Scientist: The site centres on an arginine in a helix of the target, a bacterial XdhC-CoxI domain-containing protein. Its sequence is: MTDLALARRLLQLRRDGLRVCLATVVEAAGSTPRDVGAKMLLCGDGATFGTIGGGCGEAVVRSAALRMLASGQGPGLVAVDLTQGPGERDGDVCGGRMRIFVDPG

The starting antibody Fv is: VH: QVQLVQSGAEVKKPGASVKVSCKASGYTFLEEFAHWVRQAPGQGLEWMGEIFPGYNVKNYNEKFNTRVTMTRDTSTSTVYMELSSLRSEDTAVYYCVLDDLDHGRFGFAYWGQGTTVTVSS VL: DIQLTQSPSFLSASVGDRVTITCSASTSINVIEWYQQKPGKAPKLLIYTADKLQSGVPSRFSGSGSGTEFTLTISSLQPEDFATYYCHQAGLQPQTFGQGTKLEIK

Folding the sequences together gives this model.
């Protein structure tokens, strides 16, 4: 999904009165599934658009986004250290580290 | 059917440590936070912290930060909470809990049966 | 730390009554959860996202509020509703619970 398509989706969701966060990879080191600039929208109902690499890394970021939506706090940085997990599925090894900027808007 | 089965009751002396286990089933263990909540006799509920088993991600309530350690064993789908330097006020029921996993929202929908820890001299 | 203060701490009511319990937050938050606990049992989730009814919870329970004031309402009290009720917030860490409201039969 392109950055323009994500931006249009974000604006549509906010016009519809839905709570949504934008997550952006702002730092990536080592073997990561996506590069800096990758984006994902996270809605308060659990729906997502775009991706920052899938798997357990997105689950951690989703939890942080939901916390911001619940509290009204944010934006903030979320660190994901993929090197400490049990390994990645789907034939790829996610062994890197990322920092994700999560913005509840 | 999510199930959380905790280890049995413990009696400890002040200054000792206790380690409570929680064996989980019926969900994707590596992809959800597990939490520990305690309740002293006649008292309210107190959040102790959380662990994400898929990565080494842990967030502790600062009230317990120097005394609590949360760990996991991914091969047995088990999380642990260890509380050290026990005091009489640590006498409580300790619960492992999960949020509502399928809906991407907060709300402790799944509770273990509780583990009673009694600290007495 | 965000403090949640419930009112009242203790309530005596009759079957059929409408009961309202409030939860006041020390700082503004968007949503909270409500739980019911009976003696010797783990808490049960009733309300999530301030006003959404958990699956399997009777429709006489409802939640409302935002900011610093939230309420739980039981529209027509039943014998099985006598319990202790807790509010909870997960948006700010440490997560916190209200001190509880014990609802007893009059």
């Amino acid at each position: 999904m392109t950055d323009l398509a994500l931006a249009r989706r974000l604006l549509q969701l906010r016009r519809d009165g839905l709570r949504v966060c934008l997550a952006t990879v702002v730092e990536a080191a080592g073997s990561t599934p996506r590069d800096v600039g990758a984006k994902m929208l996270l809605c308060g109902d659990g729906a997502t658009f775009g991706t920052i690499g899938g798997g357990c890394g997105e689950a951690v970021v989703r939890s942080a986004a939901l916390r911001m939506l619940a509290s009204g706090q944010g934006p903030g940085l979320v660190a994901v250290d993929l090197t400490q997990g049990p390994g990645e599925r789907d034939g790829d090894v996610c062994g890197g580290r990322m920092r994700i900027f999560v913005d509840p808007g | 059917q999510v199930q959380l089965v905790q280890s049995g009751a413990e009696v400890k002396k002040p200054g000792a440590s206790v380690k409570v286990s929680c064996k989980a089933s019926g969900y994707t263990f590596l992809e959800e936070f597990a939490h520990w909540v305690r309740q002293a006799p006649g008292q309210g509920l107190e959040w102790m912290g959380e662990i994400f088993p898929g990565y080494n991600v842990k967030n502790y309530n600062e009230k317990f930060n120097t005394r609590v350690t949360m760990t996991r064993d991914t091969s047995t789908s088990t999380v642990y909470m260890e509380l050290s330097s026990l005091r009489s006020e640590d006498t409580a029921v300790y619960y492992c809990v999960l949020d509502d996993l399928d809906h991407g929202r907060f709300g402790f929908a799944y509770w273990g049966q509780g583990t009673t820890v009694t600290v007495s001299s | 730390d965000i403090q949640l203060t419930q009112s009242p701490s203790f309530l005596s009511a009759s079957v059929g009554d409408r009961v309202t319990i409030t939860c006041s937050a020390s700082t503004s938050i968007n949503v909270i959860e409500w739980y019911q606990q009976k003696p010797g049992k783990a808490p049960k989730l009733l309300i999530y996202t301030a006003d959404k009814l958990q699956s399997g919870v009777p429709s006489r329970f409802s939640g409302s509020g935002s900011g610093t004031e939230f309420t739980l309402t039981i529209s027509s009290l039943q014998p099985e509703d006598f319990a202790t009720y807790y509010c909870h917030q997960a948006g700010l860490q440490p997560q916190t619970f209200g001190q509880g409201t014990k609802l007893e039969i009059k």

How do they meet?

Colleague: That arginine, R67, forms a salt bridge with VH E50. VH also reaches the loops around C56 and P86, while VL meets the helix end at A70 and S71. Numbering is sequential along each chain, and residues without a VH or VL label are the target's. Nothing here is measured: all structures and effects come from computer prediction.

Scientist: What does VL V31Y, in CDR-L1, do?

Colleague: It is predicted to be neutral. Tyrosine keeps valine's packing and backbone hydrogen bond with A70, reaches L69 and hydrogen-bonds to R19. The extra contacts bring no evident benefit, so the parent sequence, the best design so far, stays.

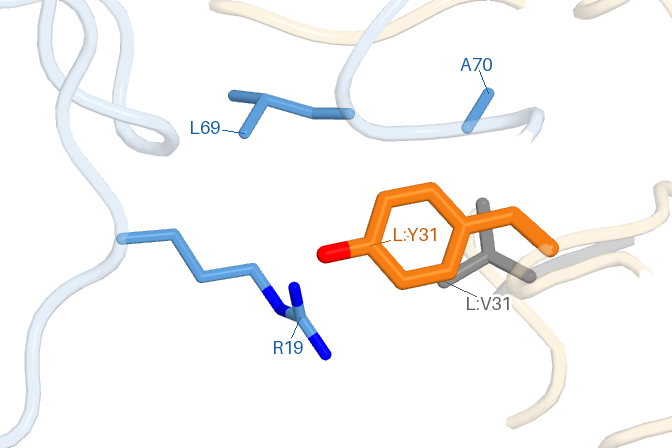
VL V31Y near R19, L69 and A70, with the old side chain gray, the new one orange and target residues blue. Throughout, dashed lines are the polar contacts of just the one model drawn; some don't hold up in repeat predictions, and the text doesn't count them.

Scientist: And VL I29P, in the same loop?

Colleague: That is a large predicted loss. Isoleucine rests against S71; with proline, the complex cannot be placed reliably. Proline's rigid backbone may distort a loop that hydrogen-bonds to the helix end.

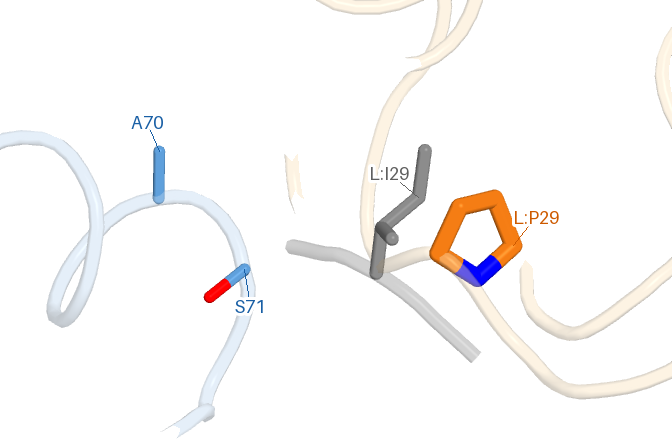
VL I29P beside A70 and S71.

Scientist: How about VL G91E, in CDR-L3?

Colleague: It is predicted to bind much worse. Glycine just grazes R67, A70 and S71, and glutamate yields no dependable structure. An acid near R67 sounds attractive, but there may be no room.

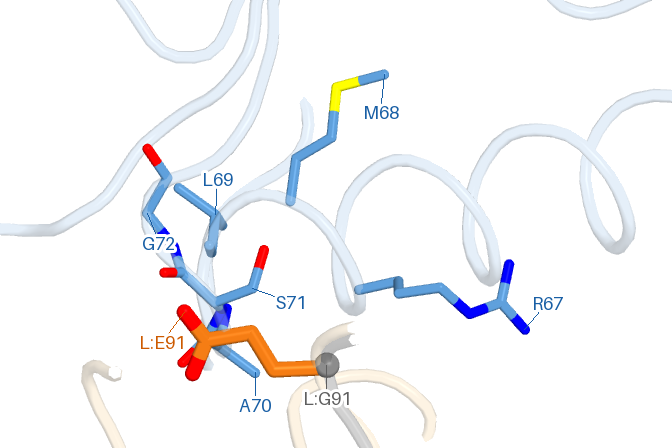
VL G91E laid onto the earlier design's pose, near R67, A70 and S71.

Scientist: What about VH Y55M, in CDR-H2?

Colleague: The prediction is essentially unchanged, so the parent sequence stays. Tyrosine contacts C56, L82 and G85; methionine trades G85 for V60, V80 and D81. This largely nonpolar patch seems to accept a flexible chain as well as a ring.

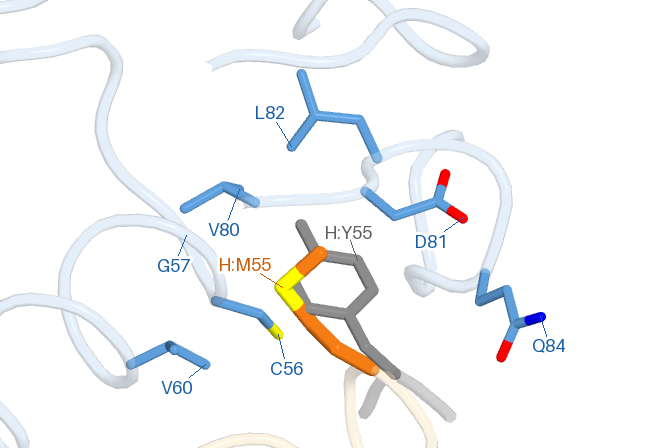
VH Y55M among C56, V60, V80, D81 and L82.

Scientist: And VL G91P?

Colleague: It comes out behind in the prediction. Glycine's light contact with the helix gives way to an uncertain pose, perhaps because proline adds bulk and restricts the backbone.

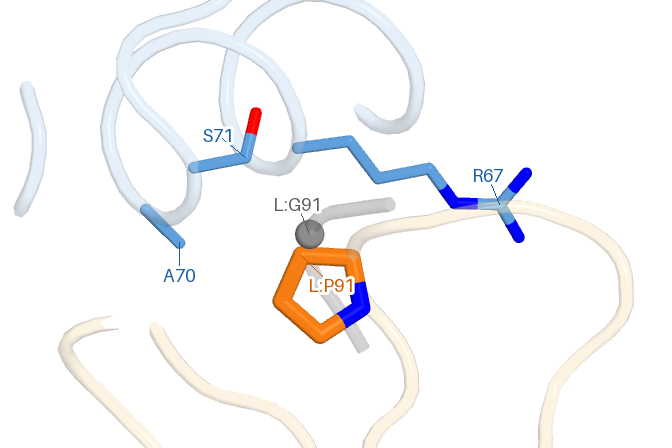
VL G91P near R67, A70 and S71.

Scientist: What happens next door with VL L92V?

Colleague: That is a predicted gain, and it enters the parent sequence. Leucine presses against S71 and Q73, whereas valine only brushes them. Less contact doesn't explain a gain, though a shorter side chain may sit more easily beside these polar residues.

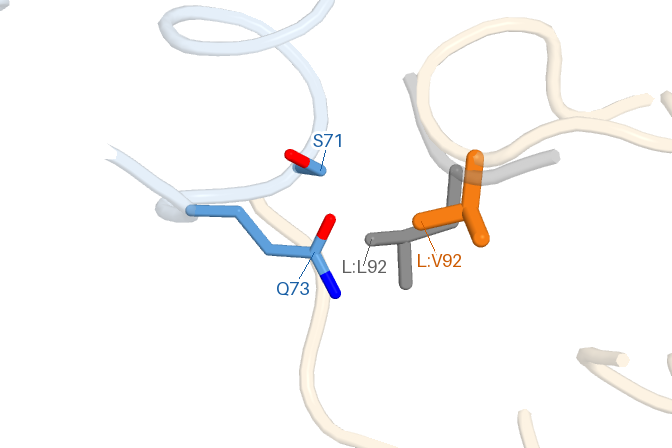
VL L92V beside S71 and Q73.

Scientist: What about VH G54L + VH Y55F + VL I29R?

Colleague: The variant comes out far behind in the prediction, with no trustworthy pose. In the parent sequence, VH G54 skims G85 and P86, VH Y55 contacts C56, G57, L82 and G85, and VL I29 skims the helix end. Leucine might crowd the target's loop, but no edit can be singled out.

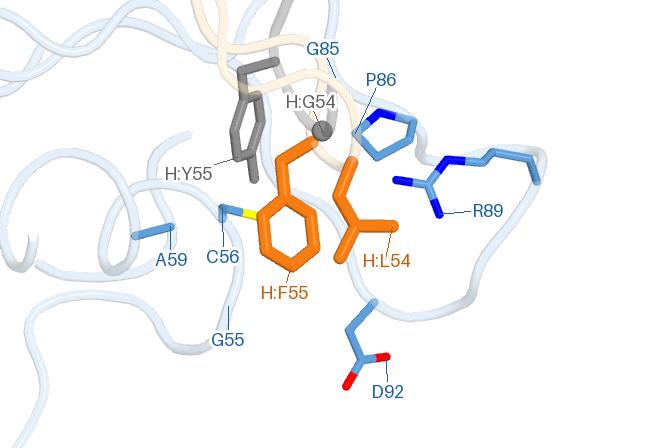
VH Y55F + VH G54L near C56, G85 and P86.

Scientist: And VH F106I + VL N30L + VL V31Y?

Colleague: Together they are predicted to destabilize the complex greatly, and its arrangement is unresolved. The edits remove an aromatic ring from L66, R67 and A70, and an asparagine that hydrogen-bonds to the L69 backbone. VL V31Y alone looks neutral on the starting design, so I suspect the other two, or the combination.

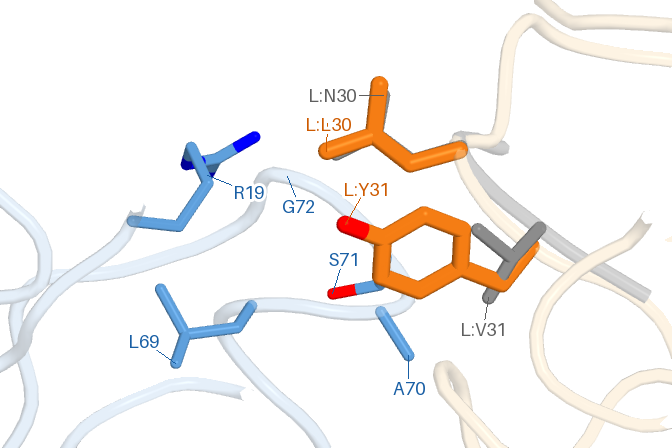
VL N30L + VL V31Y near R19, L69 and A70.

Scientist: What does VH D102Y do in CDR-H3?

Colleague: It is predicted to be deleterious. Aspartate lies at the fringe, by D45, and tyrosine finds no lasting partner. VH L101 gains contact with S63 while VL Q93 loses R67, so the effect may be indirect.

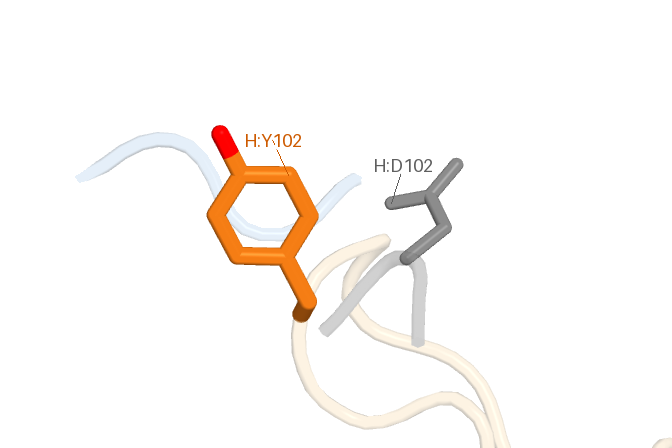
VH D102Y with the old binder laid onto the new pose, and no target residue close enough to draw.

Scientist: How does VL G91H fare?

Colleague: It gives a large predicted loss and no reliable structure. A ring probably cannot fit where glycine approaches the helix.

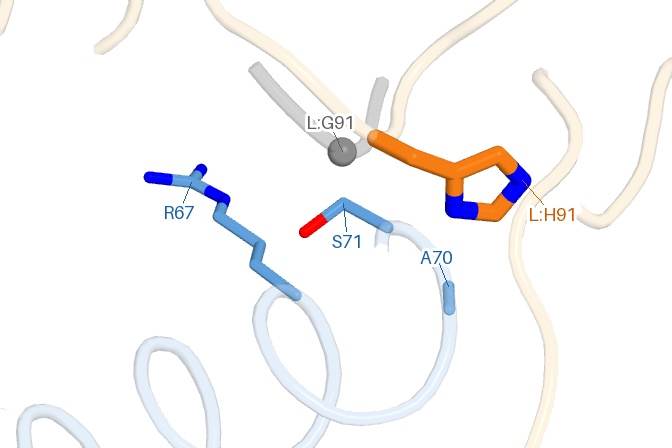
VL G91H near R67, A70 and S71.

Scientist: And VH F106R, in CDR-H3?

Colleague: That variant is predicted to bind worse. Phenylalanine covers L66, R67 and A70, while arginine holds no consistent contact. VL N30 picks up R19, but VL Q93 loses R67. A positive charge likely suits neither the nonpolar surface nor the neighbouring R67.

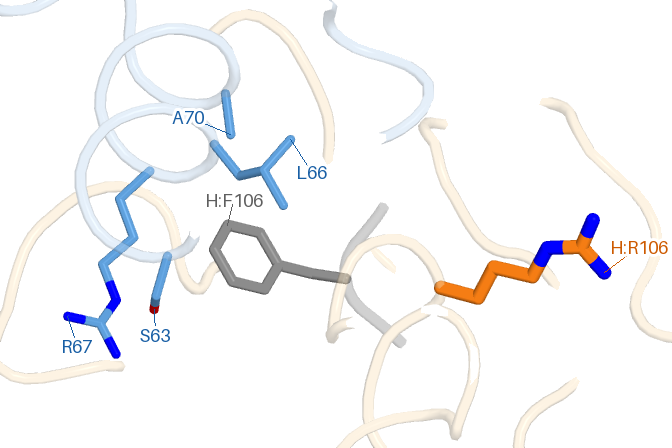
VH F106R near S63, L66, R67 and A70.

Scientist: What of VH F52Y + VH D102Y + VL I29P?

Colleague: They are predicted to be strongly deleterious, leaving the pose undetermined. The last two are each predicted losses alone, so this says little about adding a hydroxyl to VH F52, which lies against A59 and V60.

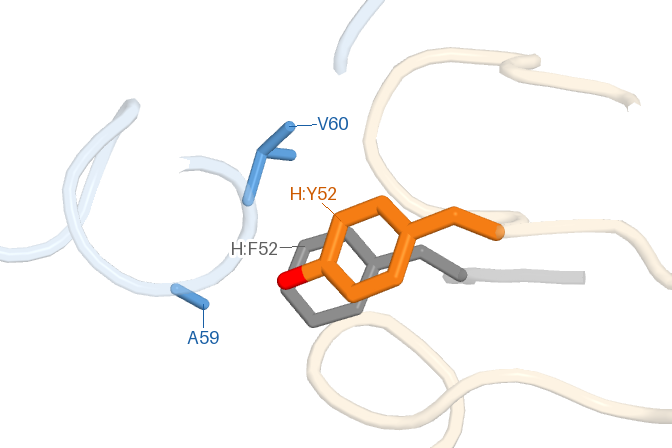
VH F52Y beside A59 and V60.

Scientist: And VL G91L?

Colleague: It is predicted to bind far worse, with no credible pose. Acidic, cyclic, aromatic and aliphatic replacements all fall behind, suggesting that this position needs glycine's small size or backbone freedom.

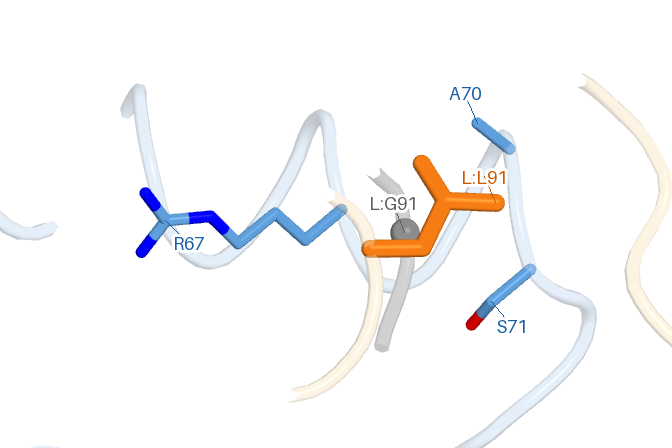
VL G91L near R67, A70 and S71.

Scientist: What does VL V31N do?

Colleague: It comes out ahead in the prediction and joins the parent sequence. Valine's packing against A70 goes, but asparagine hydrogen-bonds to that residue's backbone, a natural role for an amide at a helix end. The pose also shifts: VH F52 gains S63, VH Y55 swaps C56 for V60 and P86, and VH F106 leaves L66 and A70. The benefit may therefore not be purely local.

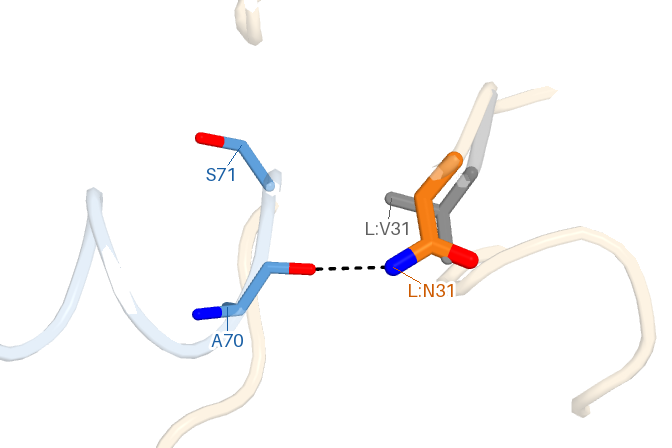
VL V31N near A70 and S71, with the old binder laid onto the new pose.

Scientist: How about VH F33Y + VL N30R + VL P94T?

Colleague: The set is predicted to stabilize the complex and is carried forward. In CDR-H1, VH Y33 keeps S63 and R67 but lets go of V60. VL N30 by now touches only G72; arginine contacts A70 and S71 and hydrogen-bonds to the L69 backbone, despite the like charge of R19 nearby. VL 94 has no steady contact either way. Elsewhere, salt bridges join VH E31 to R89 and VH D99 to R67, and VL V92 makes a backbone hydrogen bond with R67. The credit cannot be divided among the edits.

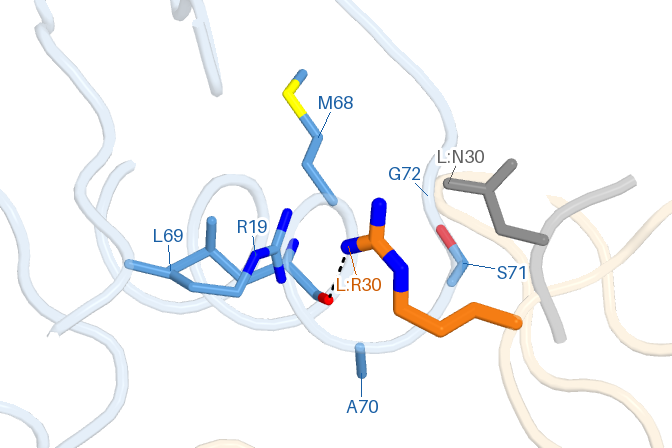
VL N30R near R19, L69, A70, S71 and G72.

Scientist: And VL A90L, in CDR-L3?

Colleague: It is predicted to be beneficial, and the parent sequence takes it up. Alanine grazes S71, and leucine adds only a glancing contact with R67. However, VH D102 now forms a salt bridge with R62, VH F106 regains A70 and VL V92 contacts Q73. Leucine may help by bracing the surrounding loops.

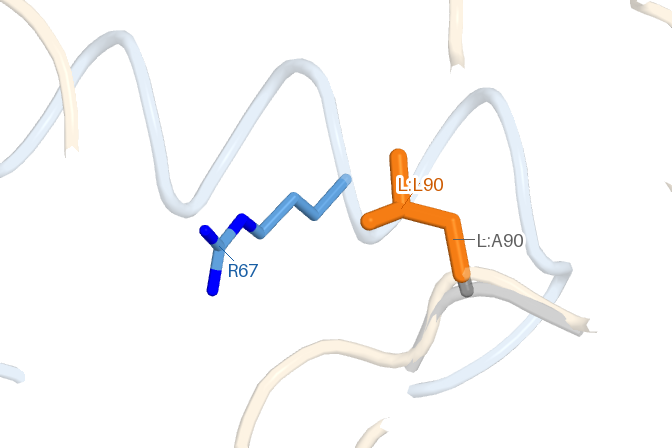
VL A90L near R67.

Scientist: What about VH V57Y, in CDR-H2?

Colleague: The result is a large predicted loss. Valine nestles against V60, whereas tyrosine keeps no stable contact. VH Y55 gains C56 but loses G85 and G57, including a hydrogen bond to the G57 backbone. The bulky ring probably unsettles the loop.

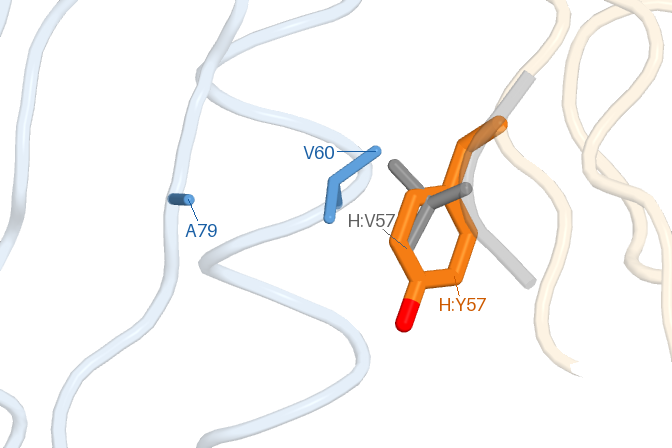
VH V57Y near V60 and A79.

Scientist: And VH Y33R + VL R30L + VL L90E?

Colleague: This variant falls far behind in the prediction. VH R33 hydrogen-bonds to S63 but puts a positive charge beside R67. VL L30 loses arginine's contacts with R19 and A70 and its bond to L69, while VL E90 stays marginal, like leucine. The pose moves, taking VH F52 off V60 and VH Y55 off G57. Any of the edits could contribute.

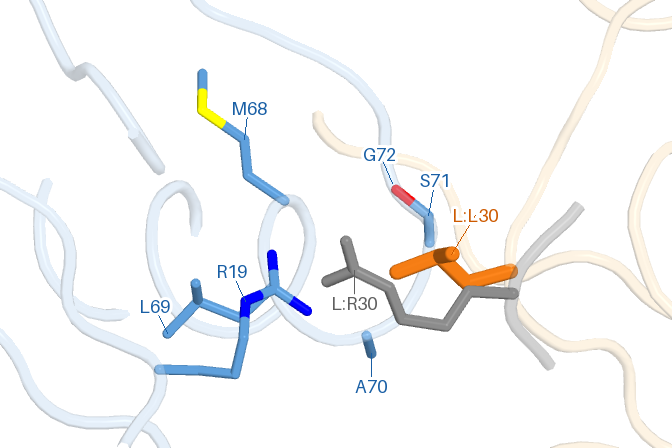
VL R30L near R19, L69, A70, S71 and G72.

Scientist: Which design is best overall?

Colleague: The one carrying VH F33Y + VL N30R + VL V31N + VL A90L + VL L92V + VL P94T. It is predicted to bind far better than the start, with a confidently modelled interface. Its sequence is: VH: QVQLVQSGAEVKKPGASVKVSCKASGYTFLEEYAHWVRQAPGQGLEWMGEIFPGYNVKNYNEKFNTRVTMTRDTSTSTVYMELSSLRSEDTAVYYCVLDDLDHGRFGFAYWGQGTTVTVSS VL: DIQLTQSPSFLSASVGDRVTITCSASTSIRNIEWYQQKPGKAPKLLIYTADKLQSGVPSRFSGSGSGTEFTLTISSLQPEDFATYYCHQLGVQTQTFGQGTKLEIK

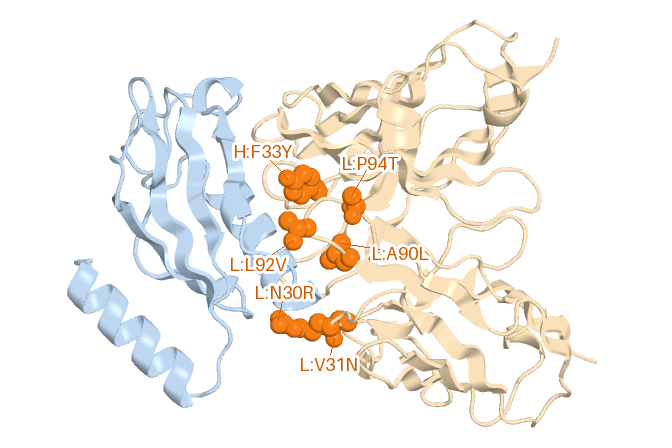
The final complex, with the target pale blue, the binder pale orange and side chains that differ from the start as orange spheres.

Scientist: So what does this target want from a binder?

Colleague: The predictions favor acids facing its arginines: VH E50 and VH D99 at R67, VH D102 at R62, and VH E31 at R62 and R89. They favor aromatics at VH 33, 52 and 106 along the helix, tyrosine or possibly methionine at VH 55 by V60 and L82, and a compact valine at VH 57. At the helix end, they favor hydrogen bonds to the target's backbone from VL R30 and VL N31, with VL L90 and VL V92 flanking VL G91. They argue against replacing that glycine, proline at VL 29, tyrosine at VH 57 or 102, and arginine at VH 106 beside R67.